# Designing a minibinder for a Maribacter SmpA/OmlA domain protein

The binder covers a patch of strands and loops on the target, a lipoprotein SmpA/OmlA domain-containing protein from an unclassified Maribacter. On this surface, nonpolar proline, isoleucine and phenylalanine side chains mix with serines and a pair of histidines.

Target sequence: MIFIFYLSCQRESKSKEYIIENEIAYPMSQDQVIKKIGLPDSVSTEDYDTGSFGKRKREIYHYGRHQLIFSHHGIYKGLKSK

Starting binder, a helical protein of 73 residues: SLEEEAEALMASADEEYRRIVRMVLREKRKPGHQRELIRLIARLRSQGMSPAQVMFKLFQVMDELEEEERRRQ

The predicted pose of the binder on its target:
């Protein structure tokens, strides 16, 4: 019976790292990401060259060593890990 | 023409869709890209997507067109 309880406890908890690797994908919005893994530890911005439309700002959500990069329209583009 | 297609969509759509069309028309884009976006709005609306769903898809396509343009320059 201990083995069954142990398996049940493990299924109720997912790490943020598991969610980032398996449940966060293009083209999720920032709101959808927050619903999945909660608020980021911090948010930074960077300039991004869009060509004909000039420079725009995009946001980076920091979850520990993971950087989730969003387009200037707020759409998840990819993951960068330190 | 693009103007005729945009006006037809504007005349038949509710105000939320009209705001989306006006947003696309205000942005400077290559004529082909602007036409593509207007036709996308019409297609997604005909499929029953909400204005919010259409905006999200438009943002994806806009990001893709911008990346494509950068690669060609």
């Amino acid at each position: 019976m201990i083995f069954i309880f142990y398996l049940s406890c493990q299924r109720e908890s997912k790490s943020k790292e598991y969610i980032i690797e398996n449940e966060i994908a293009y083209p999720m919005s920032q709101d959808q990401v927050i619903k999945k893994i909660g608020l980021p530890d911090s948010v930074s911005t960077e300039d991004y060259d869009t060509g004909s439309f000039g420079k725009r700002k995009r946001e980076i959500y920091h979850y520990g060593r993971h950087q989730l990069i969003f387009s200037h329209h707020g759409i998840y583009k990819g993951l960068k890990s330190k | 023409s693009l103007e005729e297609e945009a006006e037809a969509l504007m005349a038949s759509a509710d105000e939320e869709y009209r705001r989306i069309v006006r947003m696309v028309l205000r942005e400077k884009r290559k004529p082909g890209h602007q036409r593509e976006l207007i036709r996308l709005i019409a297609r997604l609306r005909s499929q029953g997507m909400s204005p919010a769903q259409v905006m999200f898809k438009l943002f994806q396509v806009m990001d893709e067109l911008e990346e494509e343009e950068r690669r060609r320059q």

At the start, the binder's fourth helix makes most of the contacts, running from target Pro27 and Ile75, past His72 and His73, to Asp49 and Phe53. None of these binders has been made or assayed, so all structures and outcomes are predictions. Each candidate is built from and compared with the parent, the best design so far.

## Candidate 1

The changes are Arg29Lys, Phe56Trp and Arg70Met. Binder Arg29, in a loop, rests on target Phe53. On helix 4, Phe56 lies against target Ser29 and Ile75, and Arg70 hydrogen-bonds to the backbone of target Asp49.

The candidate ranks far higher and becomes the parent. Lys29 and Trp56 keep the old packing, and the indole adds a hydrogen bond to the backbone of target Pro27, which phenylalanine cannot make. Met70 settles on target Tyr48 and Thr50. Elsewhere, binder His33 meets target Phe53, and binder Glu66 gains contact with target Thr50 and a salt bridge to Arg56. A better fit at both ends of the helix probably helps, though no change is isolated.

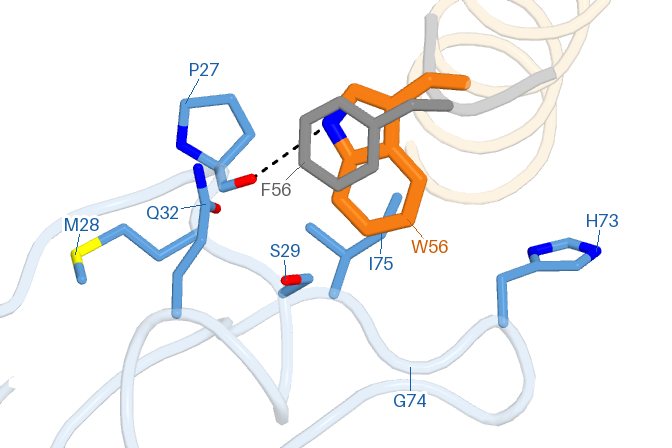
Phe56Trp, with the old side chain gray and the new one orange, near target Pro27, Ser29 and Ile75 in blue. The close-ups each come from a single predicted structure, whose polar contacts are dashed; some don't hold up in repeat predictions, and the text doesn't count them.

## Candidate 2

This candidate combines Lys29Arg, Ser46Glu and Met70Lys. Lys29 touches target Phe53, Met70 touches target Tyr48 and Thr50, and Ser46, on helix 3, has no lasting target contact.

It is expected to be a much weaker binder, so the parent stays. No reliable bound arrangement emerges. Placing a charge where methionine packed is one plausible cause.

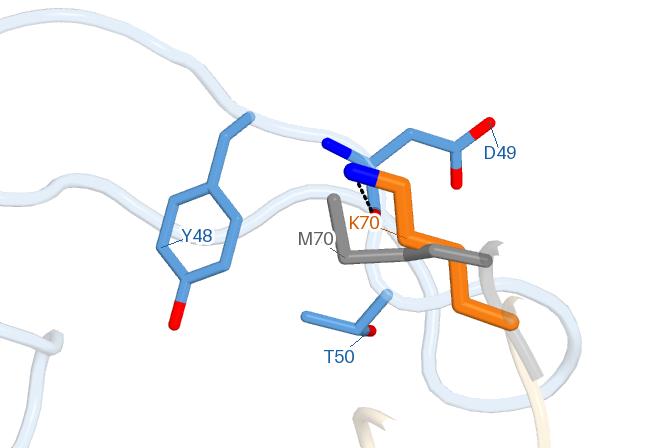
Met70Lys beside target Tyr48, Asp49 and Thr50.

## Candidate 3

Here the changes are Arg19Gln, Lys28Ala, Phe59Tyr and Asp63Glu. Arg19 on helix 2 and Lys28 in a loop make no consistent contact. On helix 4, Phe59 leans on target His73, and Asp63 hydrogen-bonds to target Ser71 and His73.

The design ranks higher, and all four changes carry forward. Tyr59 stays on target His73. Glu63 retains the hydrogen bonds, lies against target His72 and His73, and forms a salt bridge with target Lys77. Binder Met70 gains contact with target Phe53, while binder Met62 and Glu66 lose some contacts. Glutamate's extra reach is the likeliest benefit, as Gln19 and Ala28 remain off the interface.

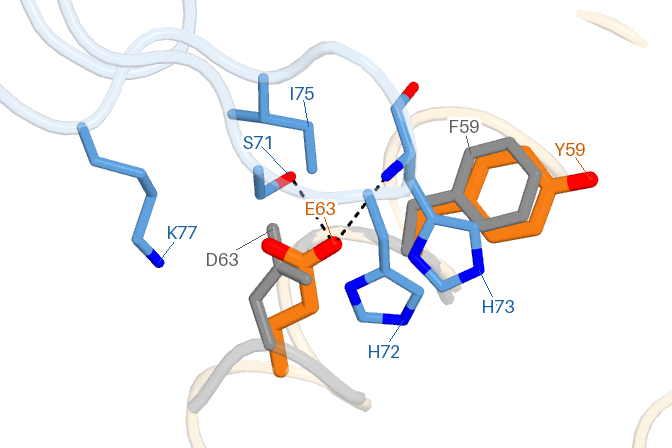
Asp63Glu and Phe59Tyr with target Ser71, His72, His73 and Lys77.

## Candidate 4

Ser46Gly, Val61Gly and Glu66Gln come together. Of the old residues, only Glu66 on helix 4 steadily engages the target, at Phe53 and Arg56.

The candidate ranks far lower and is dropped. Its placement on the target is uncertain. Glycine tends to destabilize helices, so adding it to helices 3 and 4 may undermine the fold, whatever Glu66Gln contributes.

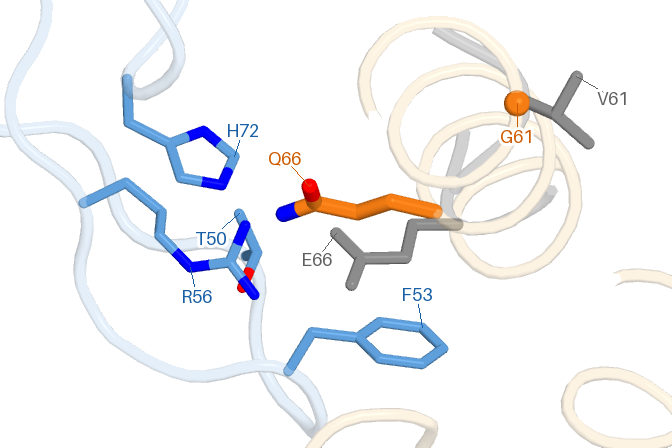
Glu66Gln and Val61Gly, overlaid on the parent's pose, with target Thr50, Phe53, Arg56 and His72.

## Candidate 5

The changes are Glu27Lys, Trp56Arg, Gln60Arg and Glu63Asp. Glu27, on helix 2, grazes target His73. Trp56 and Gln60 cover the target's Pro27 and Ile75 patch, and Glu63 bonds to target Ser71, His73 and Lys77.

Much weaker binding is expected, and the parent is kept. The prediction settles on no dependable complex. The arginines may suit the nonpolar patch poorly, and shortening residue 63 may add to the cost.

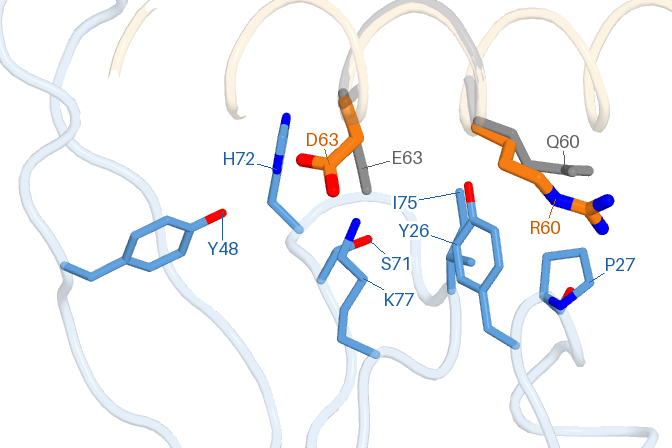
Glu63Asp and Gln60Arg, laid onto the parent's pose, near target Pro27, Ser71, Ile75 and Lys77.

## Candidate 6

This set is Trp56Phe, Glu63Asp and Met70Glu. Trp56 hydrogen-bonds to the backbone of target Pro27, Glu63 reaches the target's histidine loop and Lys77, and Met70 now rests on target Thr50 and Phe53.

It ranks far lower than the parent and is set aside. There is no trustworthy pose to inspect. Two changes restore starting residues and the third puts a carboxylate at a packing site, so the earlier gains are plausibly undone.

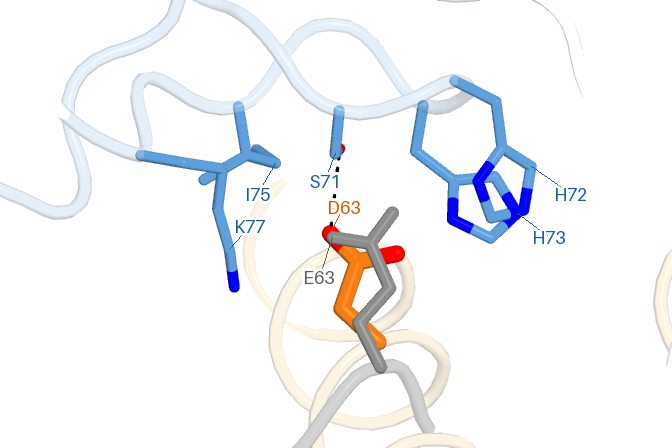
Glu63Asp with target Ser71, His72, His73 and Lys77.

## Candidate 7

Lys30Ala joins Glu63Lys and Glu67Gln. Lys30, in a loop, only brushes target Phe53, whereas both helix 4 glutamates form salt bridges with target Lys77.

This design is expected to bind far more weakly and is not kept. Its contacts cannot be assigned with confidence. Target Lys77 would lose both acidic partners and face another lysine, which suggests an electrostatic penalty.

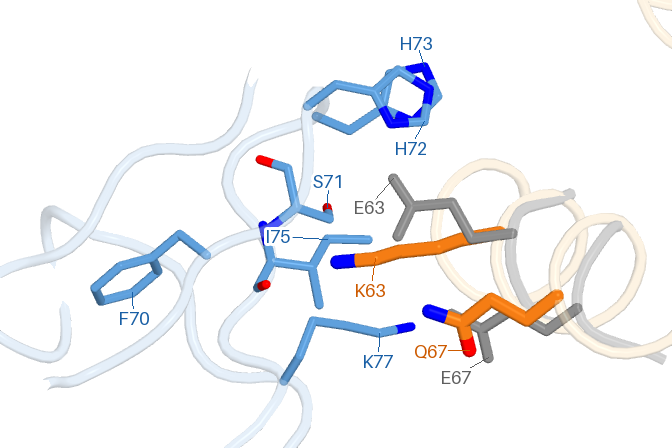
Glu63Lys and Glu67Gln, superimposed on the parent's pose, near target Ser71, His73 and Lys77.

## Candidate 8

The changes are Glu27Pro, Tyr59Phe, Glu64Lys and Glu69Leu. Glu27 skims target His73 and Tyr59 lies against it. On helix 4, Glu64 hydrogen-bonds to target Tyr26 and Glu69 touches target Phe53.

The parent stays, as the candidate ranks far lower. No clear binding mode appears. Proline may distort helix 2, and the loss of three acids may disfavor a site bordered by target Arg56 and Lys77.

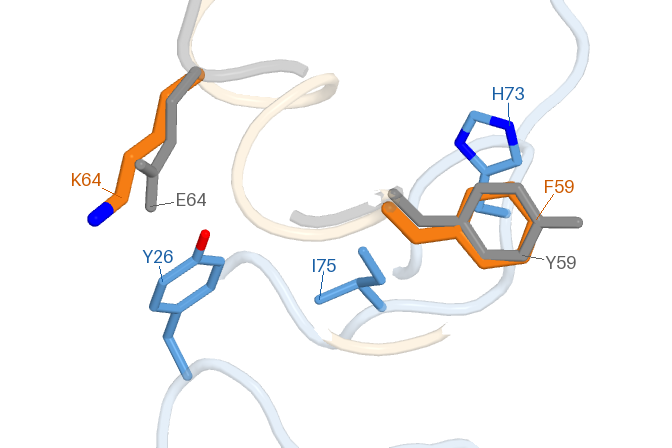
Tyr59Phe and Glu64Lys, placed in the parent's pose, with target Tyr26, His73 and Ile75.

## Candidate 9

This candidate carries Glu36Ile, Met62Ile and Glu66Gln. Glu36 on helix 3 and Met62 on helix 4 have no stable target contact. Glu66 touches target Phe53 and pairs with target Arg56.

It is expected to be a stronger binder and becomes the parent. Ile62 lies against target Phe53 and His73, while Gln66 meets target Thr50 and Phe53 and hydrogen-bonds to His72. Ile36 stays off the interface. Target Arg56 now pairs with binder Glu27, and binder Ala28 and Lys29 reach target Phe53 and Ser52, respectively. Some contacts lapse, including the bond from binder Glu64 to target Tyr26.

Closer packing around target Phe53 may explain the gain. Glu66Gln also appeared in candidate 4, which strengthens the suspicion that the glycines caused that drop.

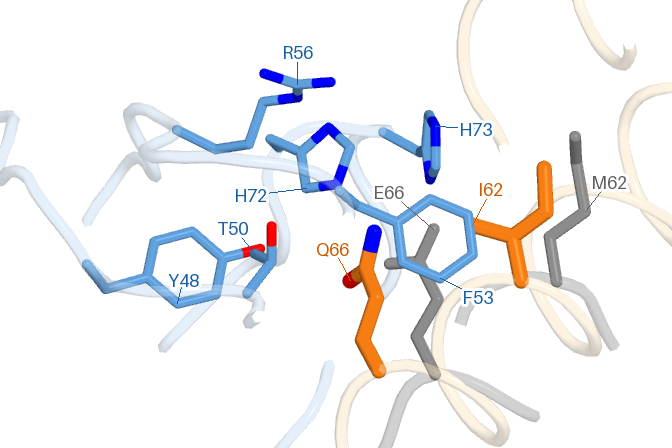
Glu66Gln and Met62Ile among target Thr50, Phe53, Arg56, His72 and His73.

## Candidate 10

The changes are Glu27Phe, Trp56Gln, Glu63Ala and Met70Lys. Glu27 pairs with target Arg56, and Trp56 covers target Ser29 and Ile75. Glu63 bonds to target Ser71, His73 and Lys77, while Met70 lies on target Asp49 and Thr50.

The result ranks far lower and is discarded. It cannot be placed reliably on the target. Removing salt-bridging groups and large nonpolar side chains together probably weakens several parts of the interface.

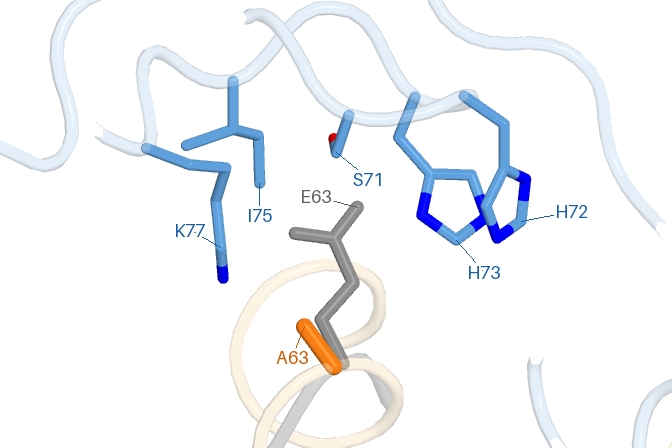
Glu63Ala, overlaid on the parent's pose, with target Ser71, His73 and Lys77.

## Candidate 11

Met23Tyr, His33Asp and Gln53Glu are made together. His33, on helix 3, touches target Phe53. Binder Met23 on helix 2 and Gln53 on helix 4 make no regular contact.

The candidate ranks about level with the parent, which is retained. Tyr23 adds a hydrogen bond to target His73, Asp33 still meets target Phe53, and binder Lys29 leaves target Ser52. These effects may be small or may cancel, so an added hydrogen bond need not improve a design.

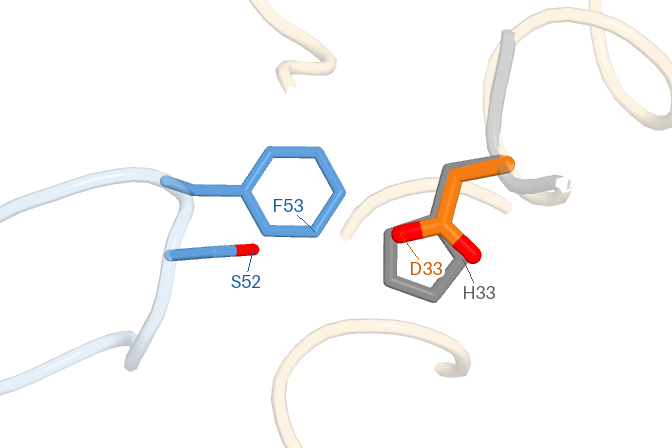
His33Asp beside target Ser52 and Phe53.

## Candidate 12

The changes are Lys29Ser, Glu63Asp, Glu64Asn and Gln73Asn. Lys29 rests on target Ser52, and Glu63 engages target Ser71, His73 and Lys77. Glu64 and the binder's terminal Gln73 lightly touch target Tyr26 and Gly51, respectively.

A much weaker binder is expected, and the parent stands. Asp63 keeps the salt bridge to target Lys77 but loses the hydrogen bonds to target Ser71 and His73. Ser29 bonds to the backbone of target Ser52, Asn64 remains marginal, and Asn73 has no steady partner. The shorter acid is the leading suspect. Aspartate made those hydrogen bonds in the starting design, so glutamate's advantage seems to be reaching the loop and the lysine at once.

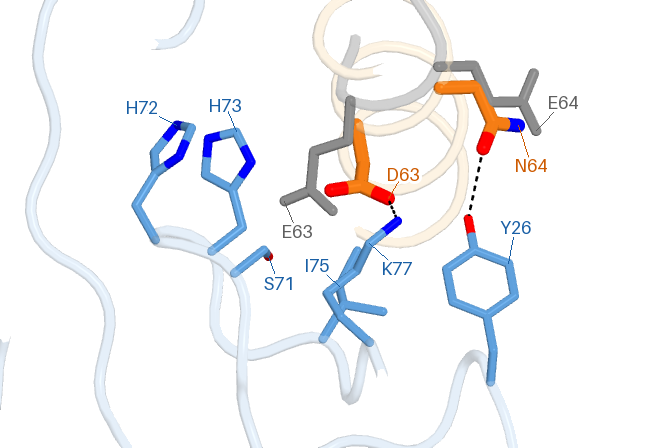
Glu63Asp and Glu64Asn with target Tyr26, Ser71, His73 and Lys77.

## Candidate 13

Tyr59Asn, Glu63Trp and Glu69Thr all fall on helix 4. Tyr59 and Glu63 both meet target His73, with Glu63 also bonding to target Ser71 and Lys77. Glu69 now lies along target Gly51 and hydrogen-bonds to target Ser52.

This combination ranks far lower and goes no further. Its bound geometry is unresolved. Bulky, uncharged tryptophan cannot replace a salt-bridging carboxylate, and the two shorter side chains may miss their partners.

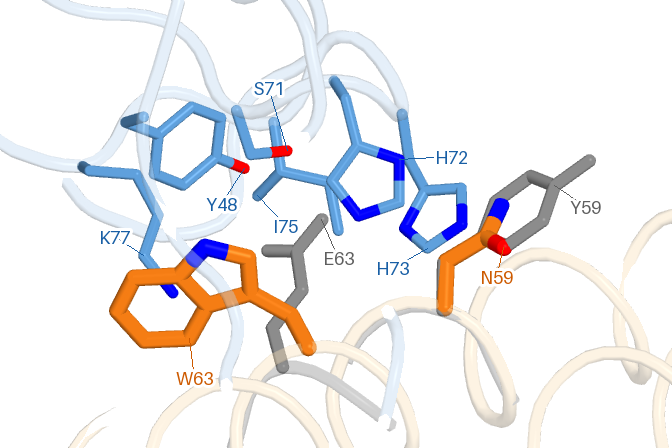
Glu63Trp and Tyr59Asn, laid onto the parent's pose, near target Ser71, His73 and Lys77.

## Candidate 14

This set is Glu27Met, His33Trp, Tyr59Leu and Gln60Ile. In that order, the old residues contact target Arg56, Phe53, His73 and Pro27.

Binding is expected to be much weaker, so none of the changes is kept. Without a credible pose, the cause stays open. All four add nonpolar character, which evidently does not ensure a better fit.

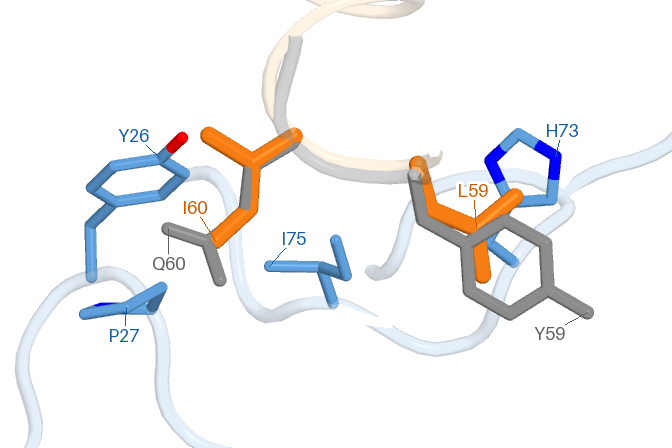
Gln60Ile and Tyr59Leu, superimposed on the parent's pose, with target Pro27, His73 and Ile75.

## Candidate 15

The changes are Tyr59Leu, Glu69Gln and Met70Leu. Tyr59 leans on target His73, Glu69 hydrogen-bonds to the side chain and backbone of target Ser52, and Met70 covers target Asp49 and Thr50.

The candidate ranks far lower, leaving the parent in place. Both leucines keep the old partners, and Leu70 adds target Gly51. Gln69 holds only the side-chain bond to target Ser52. Binder Glu64 regains target Tyr26, but binder residues 27 to 29 lose their contacts with target Arg56, Phe53 and Ser52. A looser hold around that target segment may be responsible.

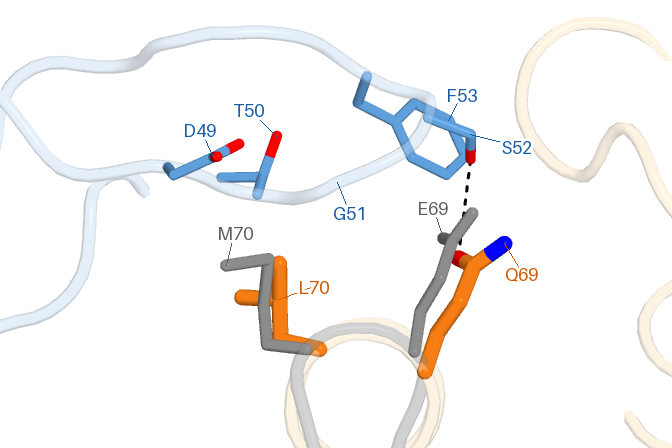
Met70Leu and Glu69Gln along target Asp49, Thr50, Gly51, Ser52 and Phe53.

## Candidate 16

Ala28Arg comes with Ile62Val and Glu67Asp. Ala28 touches target Phe53, Ile62 contacts target Phe53 and His73, and Glu67 pairs with target Lys77.

It is expected to be a far weaker binder and is not adopted. No convincing complex is predicted. Arginine may crowd target Phe53, while valine and aspartate, each one carbon smaller, may fall short of their partners.

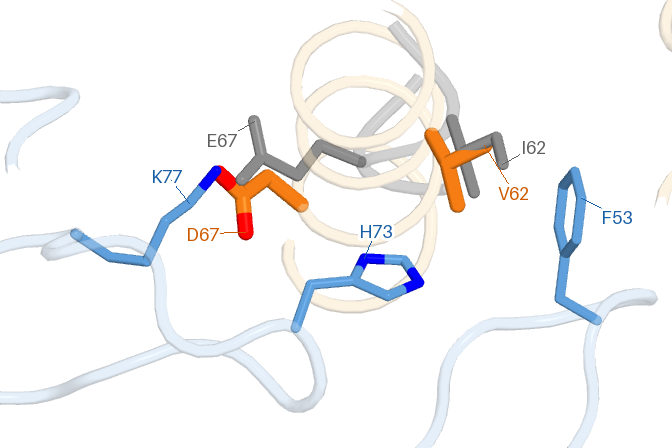
Ile62Val and Glu67Asp, placed in the parent's pose, with target Phe53, His73 and Lys77.

## What the predictions favor

The best design is candidate 9, which also carries the changes from candidates 1 and 3. It ranks far higher than the start, and its interface is confidently predicted.

Final sequence: SLEEEAEALMASADEEYRQIVRMVLREAKKPGHQRILIRLIARLRSQGMSPAQVMWKLYQVIEELQEEEMRRQ

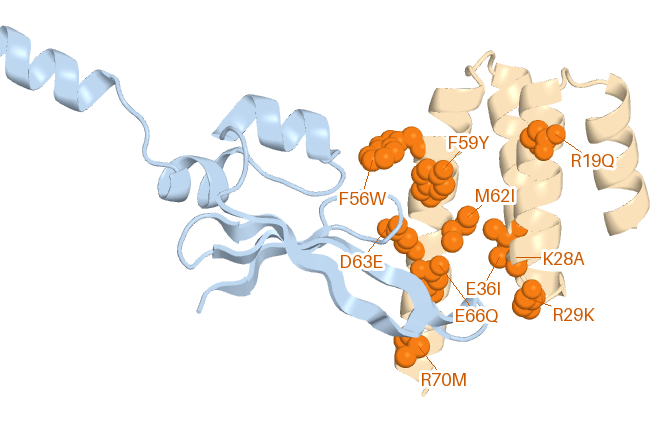
The final complex, with the target pale blue, the binder pale orange and the side chains that differ from the start as orange spheres.

The predictions favor an interface carried by helix 4, with large nonpolar side chains at either end: Trp56 on target Ser29 and Ile75, and Met70 on target Asp49 and Thr50. Between them, binder Gln60 covers target Pro27, aromatic Tyr59 meets target His73, and branched Ile62 spans target His73 and Phe53.

The polar positions appear to need reach. Binder Glu63 links target Ser71, His73 and Lys77, and binder Glu67 shares that lysine. Binder Gln66 bonds to target His72, and binder Glu69 to target Ser52. Outside helix 4, binder Glu27 pairs with target Arg56, and the small Ala28 fits against target Phe53.

Because the changes came in groups, each preference is an inference. The predictions disfavor shortening or removing the acids that face target Lys77, placing charges at binder positions 56 and 70, giving up the aromatic ring at 59 or the glutamate at 69, and putting glycine or proline into the helices.